Substitutions in a nanobody directed at a NIPSNAP domain-containing protein

The target is a NIPSNAP domain-containing protein from Bacilli, possibly a single domain of it.

Target sequence: MEVRLTKYRIKEGKSKRVDEWMDMLNENMDKVLIILKNENLYVETMFREKSSDGEFLYWYAIKGREVEVELTEEETNNKNEIIKKHMEFWEECIVPEEQPVINTEVVMIPKNIQEKMN

Starting nanobody, numbered sequentially like the target: QVQLQESGGGLVQAGGSLRLSCAASGRTSSIIKMGWFRQAPGTEREFVAAIVILLDSTYYADSVKGRFTISIDKAKNTVYLQMNSLKPEDTAVYYCAAERVGYPLGYPDYWGQGTQVTVSS

The two are predicted to dock like this:
Amino acid sequence: MEVRLTKYRIKEGKSKRVDEWMDMLNENMDKVLIILKNENLYVETMFREKSSDGEFLYWYAIKGREVEVELTEEETNNKNEIIKKHMEFWEECIVPEEQPVINTEVVMIPKNIQEKMN
Amino acid sequence: QVQLQESGGGLVQAGGSLRLSCAASGRTSSIIKMGWFRQAPGTEREFVAAIVILLDSTYYADSVKGRFTISIDKAKNTVYLQMNSLKPEDTAVYYCAAERVGYPLGYPDYWGQGTQVTVSS
């Protein structure tokens, strides 16, 4: 199990496009959850911060070991469509960073919840 | 599981060219991005170039823009790095890297073993 937090700068003038990006994810949550299951991602949460230094997107993730999942051709196409849209928004809205990972110090997950993550 | 195998490194004179290859095998269907990092002795590993597979979009570090070109043969799951106008400061071990769905640019899930590139003056 891997827990990561990454911080990304949003490009100037793209705040509204990030709103549309978040709307796209929320409106397609059923397909997003299929992606998470296929890739064994337990949690993904995005946070946005606006400050005098800029506008930032924080990406929190809990990732399990790689697993085998069989998808139909239709499920695969739907998954790839959402991934493509997600990556298009990414390229439009996010300033590239070389080292955006924030160090993880401690992970606190109750045992009954942790058992469902492997 | 995904395995990455680099090839094409070697010794070349400044101003010369070299082409690196990286073949991906195993469960490649979850790979969304492939690219190259490099590390010279006494330094941290640094980003060189990447290609986003579903979009065919490419990214380059400022130090290599205009000299290096990344490309992919999707049928072979193989990414290439064409390195032109090489400089001694390009001397490093070059690592192929791949990212799974769920992580944005710069944080690969898989790494190759590396291939040495040495540029002599």
């Amino acid at each position: 199990m891997e827990v990561r937090l990454t911080k990304y700068r949003i490009k100037e003038g793209k705040s509204k496009r990030v709103d549309e990006w978040m709307d796209m994810l929320n409106e397609n949550m059923d397909k997003v959850l299929i992606i998470l299951k296929n890739e064994n991602l337990y949690v993904e949460t995005m946070f946005r911060e606006k400050s005098s230094d800029g506008e930032f997107l924080y990406w929190y993730a809990i990732k399990g070991r790689e697993v085998e999942v069989e998808l139909t051709e239709e499920e695969t196409n739907n998954k790839n469509e959402i991934i493509k849209k997600h990556m298009e928004f990414w390229e439009e809205c996010i300033v590239p960073e070389e080292q955006p990972v924030i160090n993880t110090e401690v992970v606190m997950i109750p045992k009954n919840i942790q058992e469902k993550m492997n | 599981q995904v395995q990455l195998q680099e090839s094409g490194g070697g010794l070349v004179q400044a101003g010369g060219s070299l082409r690196l290859s990286c073949a991906a095998s195993g469960r490649t269907s979850s790979i969304i991005k492939m690219g190259w990092f490099r590390q010279a002795p006494g330094t941290e590993r640094e980003f060189v170039a990447a290609i986003v597979i579903l979009l065919d979009s490419t990214y380059y570090a400022d130090s290599v823009k205009g000299r290096f070109t990344i490309s992919i043969d999707k049928a072979k799951n193989t990414v290439y790095l064409q390195m032109n106008s090489l400089k001694p400061e390009d001397t490093a071990v070059y690592y192929c890297a791949a990212e799974r769905v769920g992580y944005p640019l710069g944080y690969p899930d898989y790494w190759g073993q590396g291939t040495q590139v040495t540029v002599s003056s």

All structures and binding effects described here are computational predictions, not experimental observations.

The first mutant carries Ile32Phe in CDR1, where isoleucine only grazes the target's helical Ile83 and Met87. Predicted binding is reduced. The ring packs on Met87, but the binder's Arg27 loses its hydrogen bond to the backbone of target Val67, suggesting that the extra bulk disturbs the loop.

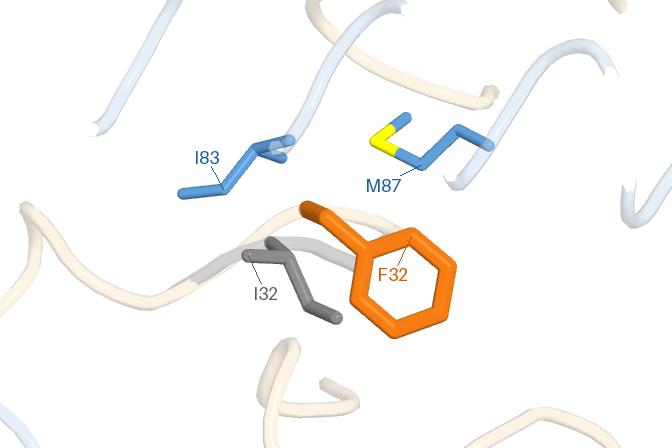
Ile32Phe beside target Ile83 and Met87, with the old side chain gray, the new one orange and target residues blue. The close-ups each come from a single predicted structure, whose polar contacts are dashed; only those that persist from model to model count as bonds in the text.

Pro104Gly replaces a CDR3 proline lying lightly against Tyr8 and Trp59 on the target's strands. Predicted binding is improved, and this mutant becomes the working design. Glycine itself makes little contact, but the binder's Tyr103 and Leu105 now pack on target Leu41 and Trp59, respectively, and its Ser30 hydrogen-bonds to target Glu39. A smaller, more flexible residue probably lets its neighbors settle.

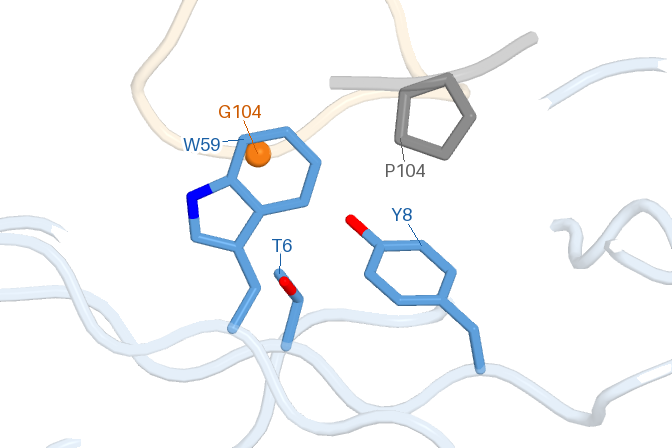
Pro104Gly near target Thr6, Tyr8 and Trp59, with the old binder laid onto the new pose.

Ser30Arg/Leu54Asn alters the CDR1 serine bonded to target Glu39 and a CDR2 leucine resting on target Asn80, Ile83 and Lys84. Predicted binding is greatly reduced. No reliable pose emerges, so neither substitution can be singled out.

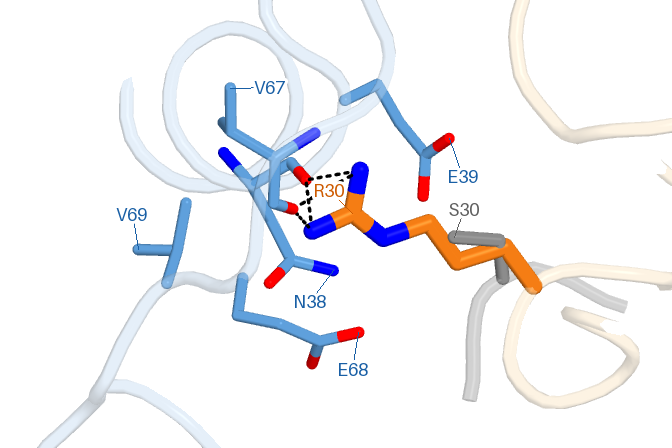
Ser30Arg with target Asn38, Glu39, Val67, Glu68 and Val69.

Asp109Met removes a CDR3 carboxylate that forms a salt bridge with target Arg4. This mutant is expected to be a weaker binder. Methionine finds no stable partner, and the binder's Arg27 and Arg100 each lose an interaction with target Glu39. The lost charge pair may have helped position the loops.

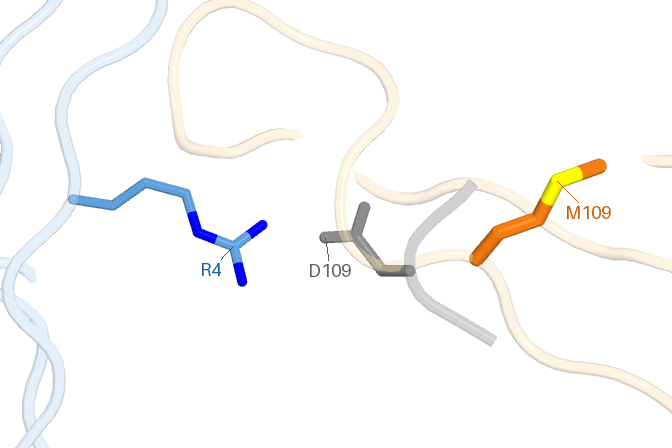
Asp109Met near target Arg4.

In Tyr107Phe, the original CDR3 tyrosine hydrogen-bonds to target Arg4 and packs on Arg4, Thr6, Pro100 and Val101. Predicted binding is essentially unchanged, and tyrosine is retained. Phenylalanine preserves the packing without the hydrogen bond, so the hydroxyl appears dispensable in this background.

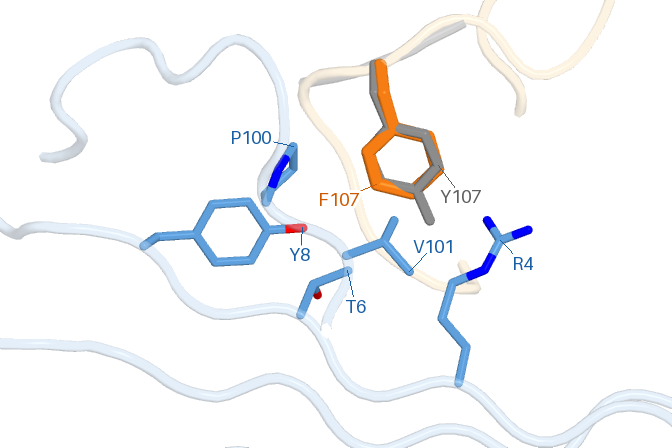
Tyr107Phe among target Arg4, Thr6, Tyr8, Pro100 and Val101.

Gly104Trp places a large side chain where glycine skims target Thr6, Tyr8, Glu44 and Trp59. Predicted binding is sharply reduced. Tryptophan hydrogen-bonds to Glu44 and the new residue's backbone to Tyr8, while the ring packs on target Trp59 and His86. However, the binder's Tyr103 leaves target Leu41, and its Arg27 and Arg100 lose interactions with target Glu39. The ring seems to fit only by displacing other contacts.

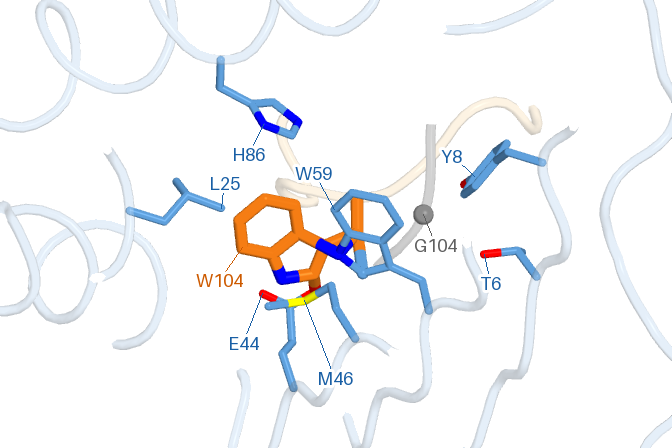
Gly104Trp with target Thr6, Tyr8, Leu25, Glu44, Met46, Trp59 and His86.

Leu54Glu puts a charge in place of the leucine lying on target Asn80, Ile83 and Lys84. A weaker binder is expected. Glutamate merely brushes Lys84, without forming a salt bridge, and the binder's Tyr103 changes partners. This patch of helix apparently rewards nonpolar packing more than charge complementarity.

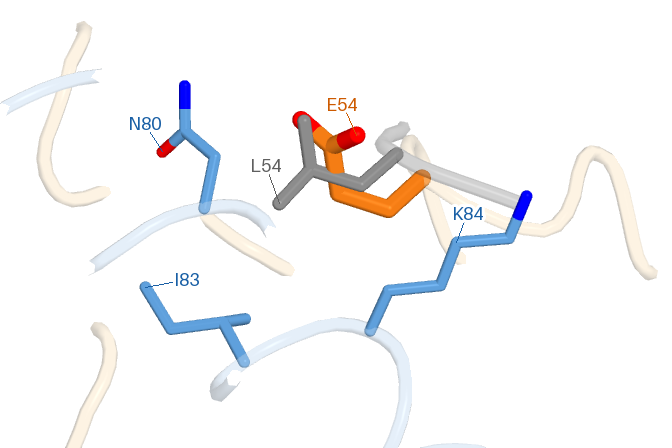
Leu54Glu beside target Asn80, Ile83 and Lys84.

Tyr110Glu replaces the CDR3 tyrosine that hydrogen-bonds to Glu66 in a target loop. Predicted binding is reduced. The new glutamate has no lasting contact, and the binder's Ser30 and Arg100 lose their bonds to target Glu39. Exchanging a hydrogen-bond donor for a negative charge probably causes repulsion from Glu66.

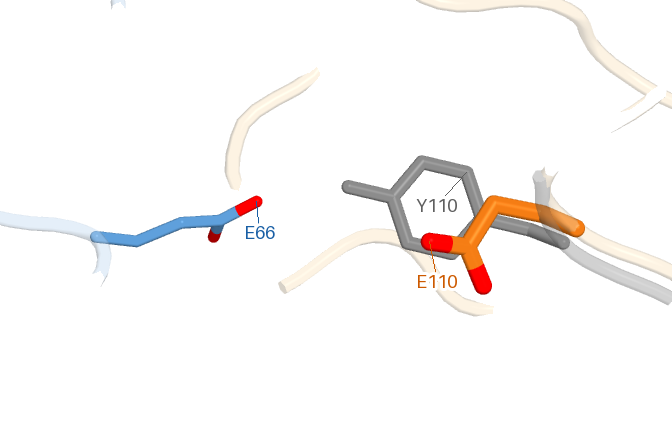
Tyr110Glu near target Glu66.

Gly104Thr adds a small branched side chain where glycine lies close to the target's strands. The mutant is expected to bind more weakly. Threonine scarcely reaches target Arg4 and Tyr8, and the binder's Tyr107 and Arg100 lose hydrogen bonds to target Arg4 and the Glu39 backbone, respectively. Since proline, tryptophan and threonine all trail glycine, limited room or a need for backbone freedom is likely.

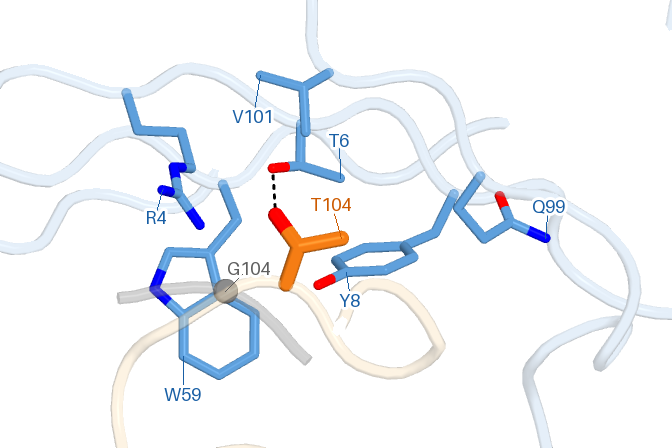
Gly104Thr with target Arg4, Thr6, Tyr8, Trp59, Gln99 and Val101.

Ser30Arg alone replaces the serine that hydrogen-bonds to target Glu39. Predicted binding is reduced, though less than when Leu54Asn accompanied it. Arginine forms a salt bridge with Glu39 and bonds to the backbone of target Asn38 and Val67. The pose shifts, however, and the binder's Arg27 trades Asn38 and Glu39 for target Glu68, suggesting that the arginines compete for one site.

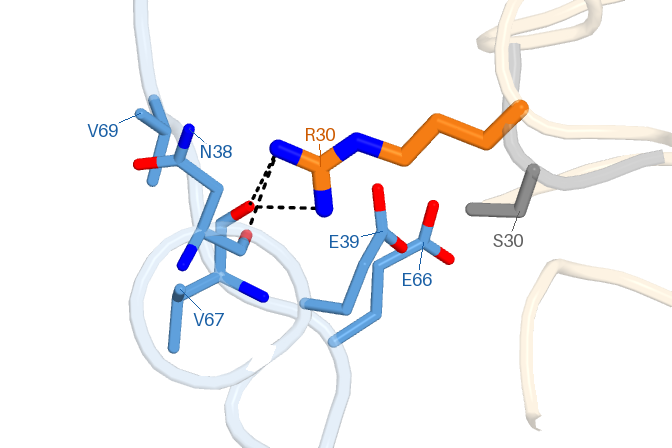
Ser30Arg with target Asn38, Glu39, Glu66, Val67 and Val69.

Leu105Glu changes a CDR3 leucine that packs on target Trp59, Met87 and Trp90 and hydrogen-bonds through its backbone to target Tyr8. Predicted binding is about the same, and the substitution is not kept. The packing disappears, but the backbone bond survives and may matter more. New contacts elsewhere, including a bond from the binder's Arg100 to the backbone of target Gly64, may also compensate.

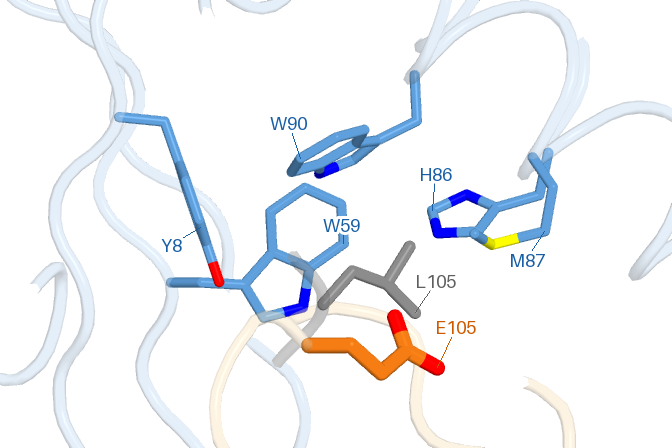
Leu105Glu with target Tyr8, Trp59, His86, Met87 and Trp90.

Leu105Pro exchanges the same leucine, with its nonpolar contacts and backbone bond, for a ring. The mutant is expected to be a stronger binder and becomes the working design, retaining Pro104Gly. Proline keeps the bond to target Tyr8 and packs on Met87 and Trp90, while the binder's Tyr103 gains target Trp59 and Ile83. Proline plausibly holds the loop in a suitable shape beside the flexible glycine.

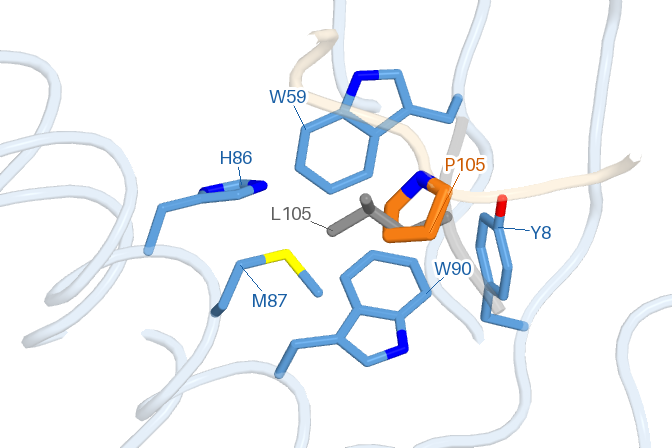
Leu105Pro with target Tyr8, Trp59, His86, Met87 and Trp90.

Val52His/Asp109Tyr alters a CDR2 valine in marginal contact with target Met87 and Glu91, and the aspartate that now pairs with target Lys63 while sitting near the like-charged Glu2. Predicted binding is greatly reduced. Histidine packs on Met87, and tyrosine bonds to Glu2 and packs on target Arg4, but the binder's Leu55 leaves Glu91. Added bulk or the lost salt bridge could be responsible.

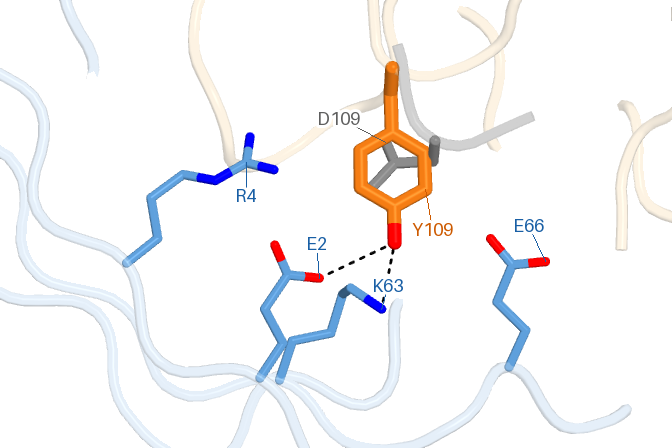
Asp109Tyr with target Glu2, Arg4, Lys63 and Glu66.

Leu55Val shortens a CDR2 leucine spanning the target's helical Lys84, Met87, Glu88 and Glu91. A weaker binder is expected. Valine retains only Lys84 and Glu88, apparently lacking the reach to cover the rest.

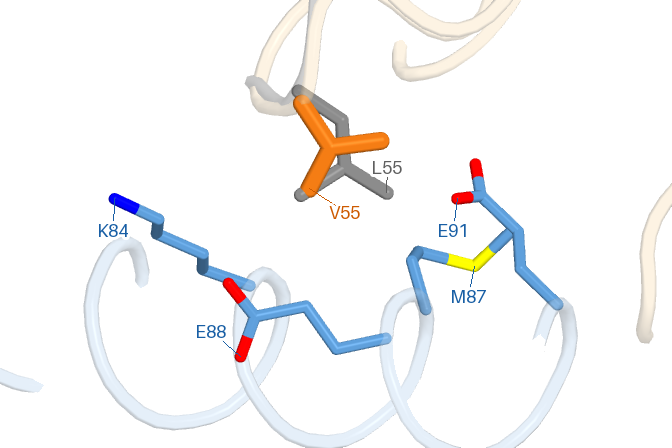
Leu55Val against target Lys84, Met87, Glu88 and Glu91.

Leu55Trp enlarges the residue on that same stretch of helix. Predicted binding is severely reduced, and the model cannot place the binder with confidence. No contacts explain the result, although together with valine it suggests a preference for leucine's size and shape.

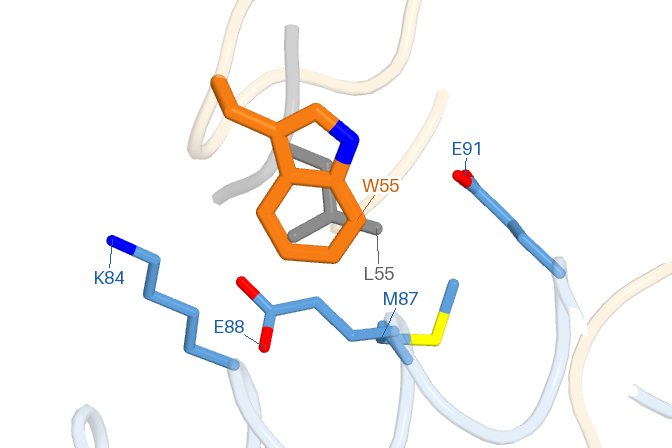
Leu55Trp with target Lys84, Met87, Glu88 and Glu91.

Ser30Ile/Tyr59Ser changes a serine now only loosely near target Glu39 and Glu66, and a CDR2 tyrosine that packs on and hydrogen-bonds to target Glu91. Predicted binding is reduced. Isoleucine packs on Glu39, but Ser59 makes no consistent contact and the binder's Leu55 also loses Glu91. A looser hold on Glu91 is a plausible cause, though the substitutions are not separated.

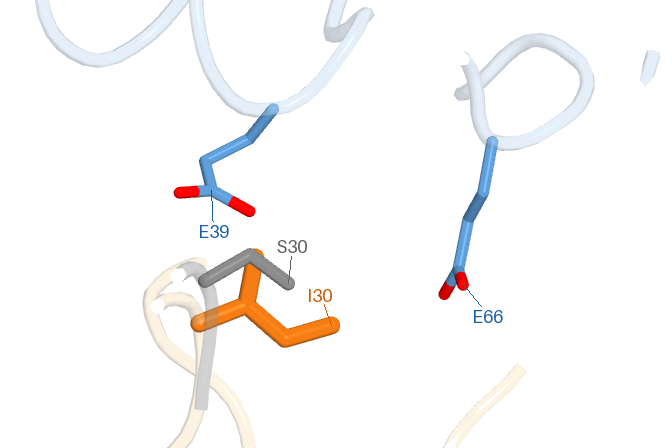
Ser30Ile beside target Glu39 and Glu66.

Leu54Phe/Tyr103Lys replaces the leucine now on target Asn80 and Ile83, and a CDR3 tyrosine nestled among target Leu25, Val32, Leu36, Glu44, Trp59, Ile83 and His86. Predicted binding is improved, and both substitutions enter the working design. Phenylalanine extends its packing to target Lys84. Lysine keeps a backbone bond to Glu44 and packs on target Lys63, despite the nearby positive charge of target Arg4. In CDR1, Arg27 and Ser30 gain hydrogen bonds to target Asn38, and Ser30 another to target Lys79. These gains may outweigh the tyrosine's lost packing, but neither substitution can be credited alone.

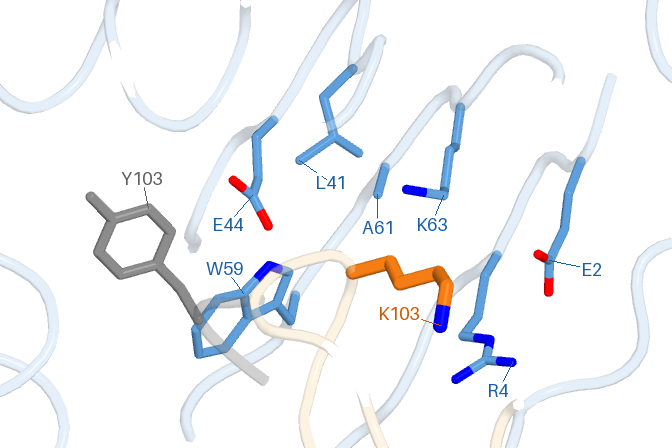
Tyr103Lys with target Glu2, Arg4, Leu41, Glu44, Trp59, Ala61 and Lys63, the old binder laid onto the new pose.

Arg100His/Pro105Ile changes the CDR3 arginine that pairs with target Glu39 near the like-charged Lys63, and the proline that packs on target Trp59 and Trp90 and bonds to Tyr8. A much weaker binder is expected. Histidine makes only a hydrogen bond to Glu39. Isoleucine keeps proline's contacts and adds target Met87, but the binder's Lys103 loses its bond to target Glu44, and CDR1 loses bonds to target Asn38 and Lys79. The missing salt bridge, a less constrained loop, or both may be responsible.

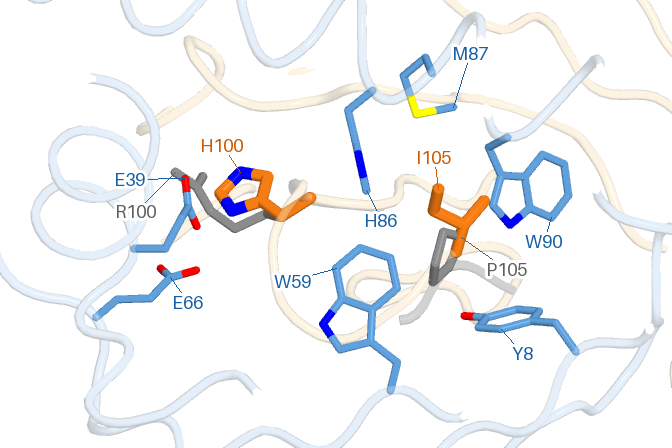
Arg100His/Pro105Ile with target Tyr8, Glu39, Trp59, Glu66, His86, Met87 and Trp90.

The best design overall is Leu54Phe/Tyr103Lys/Pro104Gly/Leu105Pro. Its predicted binding is greatly improved over the starting nanobody, and its modelled interface is moderately confident.

Final sequence: QVQLQESGGGLVQAGGSLRLSCAASGRTSSIIKMGWFRQAPGTEREFVAAIVIFLDSTYYADSVKGRFTISIDKAKNTVYLQMNSLKPEDTAVYYCAAERVGKGPGYPDYWGQGTQVTVSS

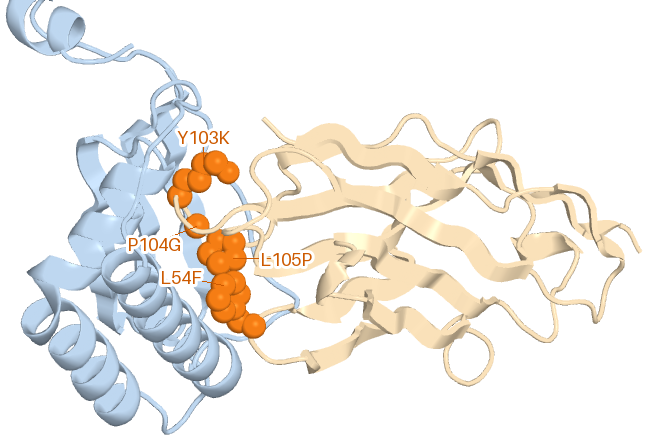
The final complex, with the target pale blue, the binder pale orange and side chains that differ from the start as orange spheres.

Against this target, the predictions favor a CDR3 with glycine at 104 and proline at 105, whose backbone bonds to target Tyr8 beside Trp59 and Trp90. An aromatic ring at binder position 107 packs on target Val101, with its hydroxyl seemingly optional. On the target helix spanning Asn80 to Glu91, they favor nonpolar packing from CDR2: leucine at 55, and leucine or phenylalanine at 54, the latter supported only together with Lys103. Polar contacts complete the modelled interface, with the binder's Ser57 and Tyr59 on target Glu91, its Arg27 and Ser30 around target Asn38 and Glu39, its Arg100 on Glu39, and its Tyr110 on target Glu66.

The predictions disfavor extra bulk at binder positions 30, 32, 55 and 104, a shorter side chain at 55, glutamate at 54 or 110, and removal of Asp109, although that residue has no steady contact in the final model. New contacts at a substituted residue often accompany weaker predicted binding, so each is best judged by what happens across the whole interface.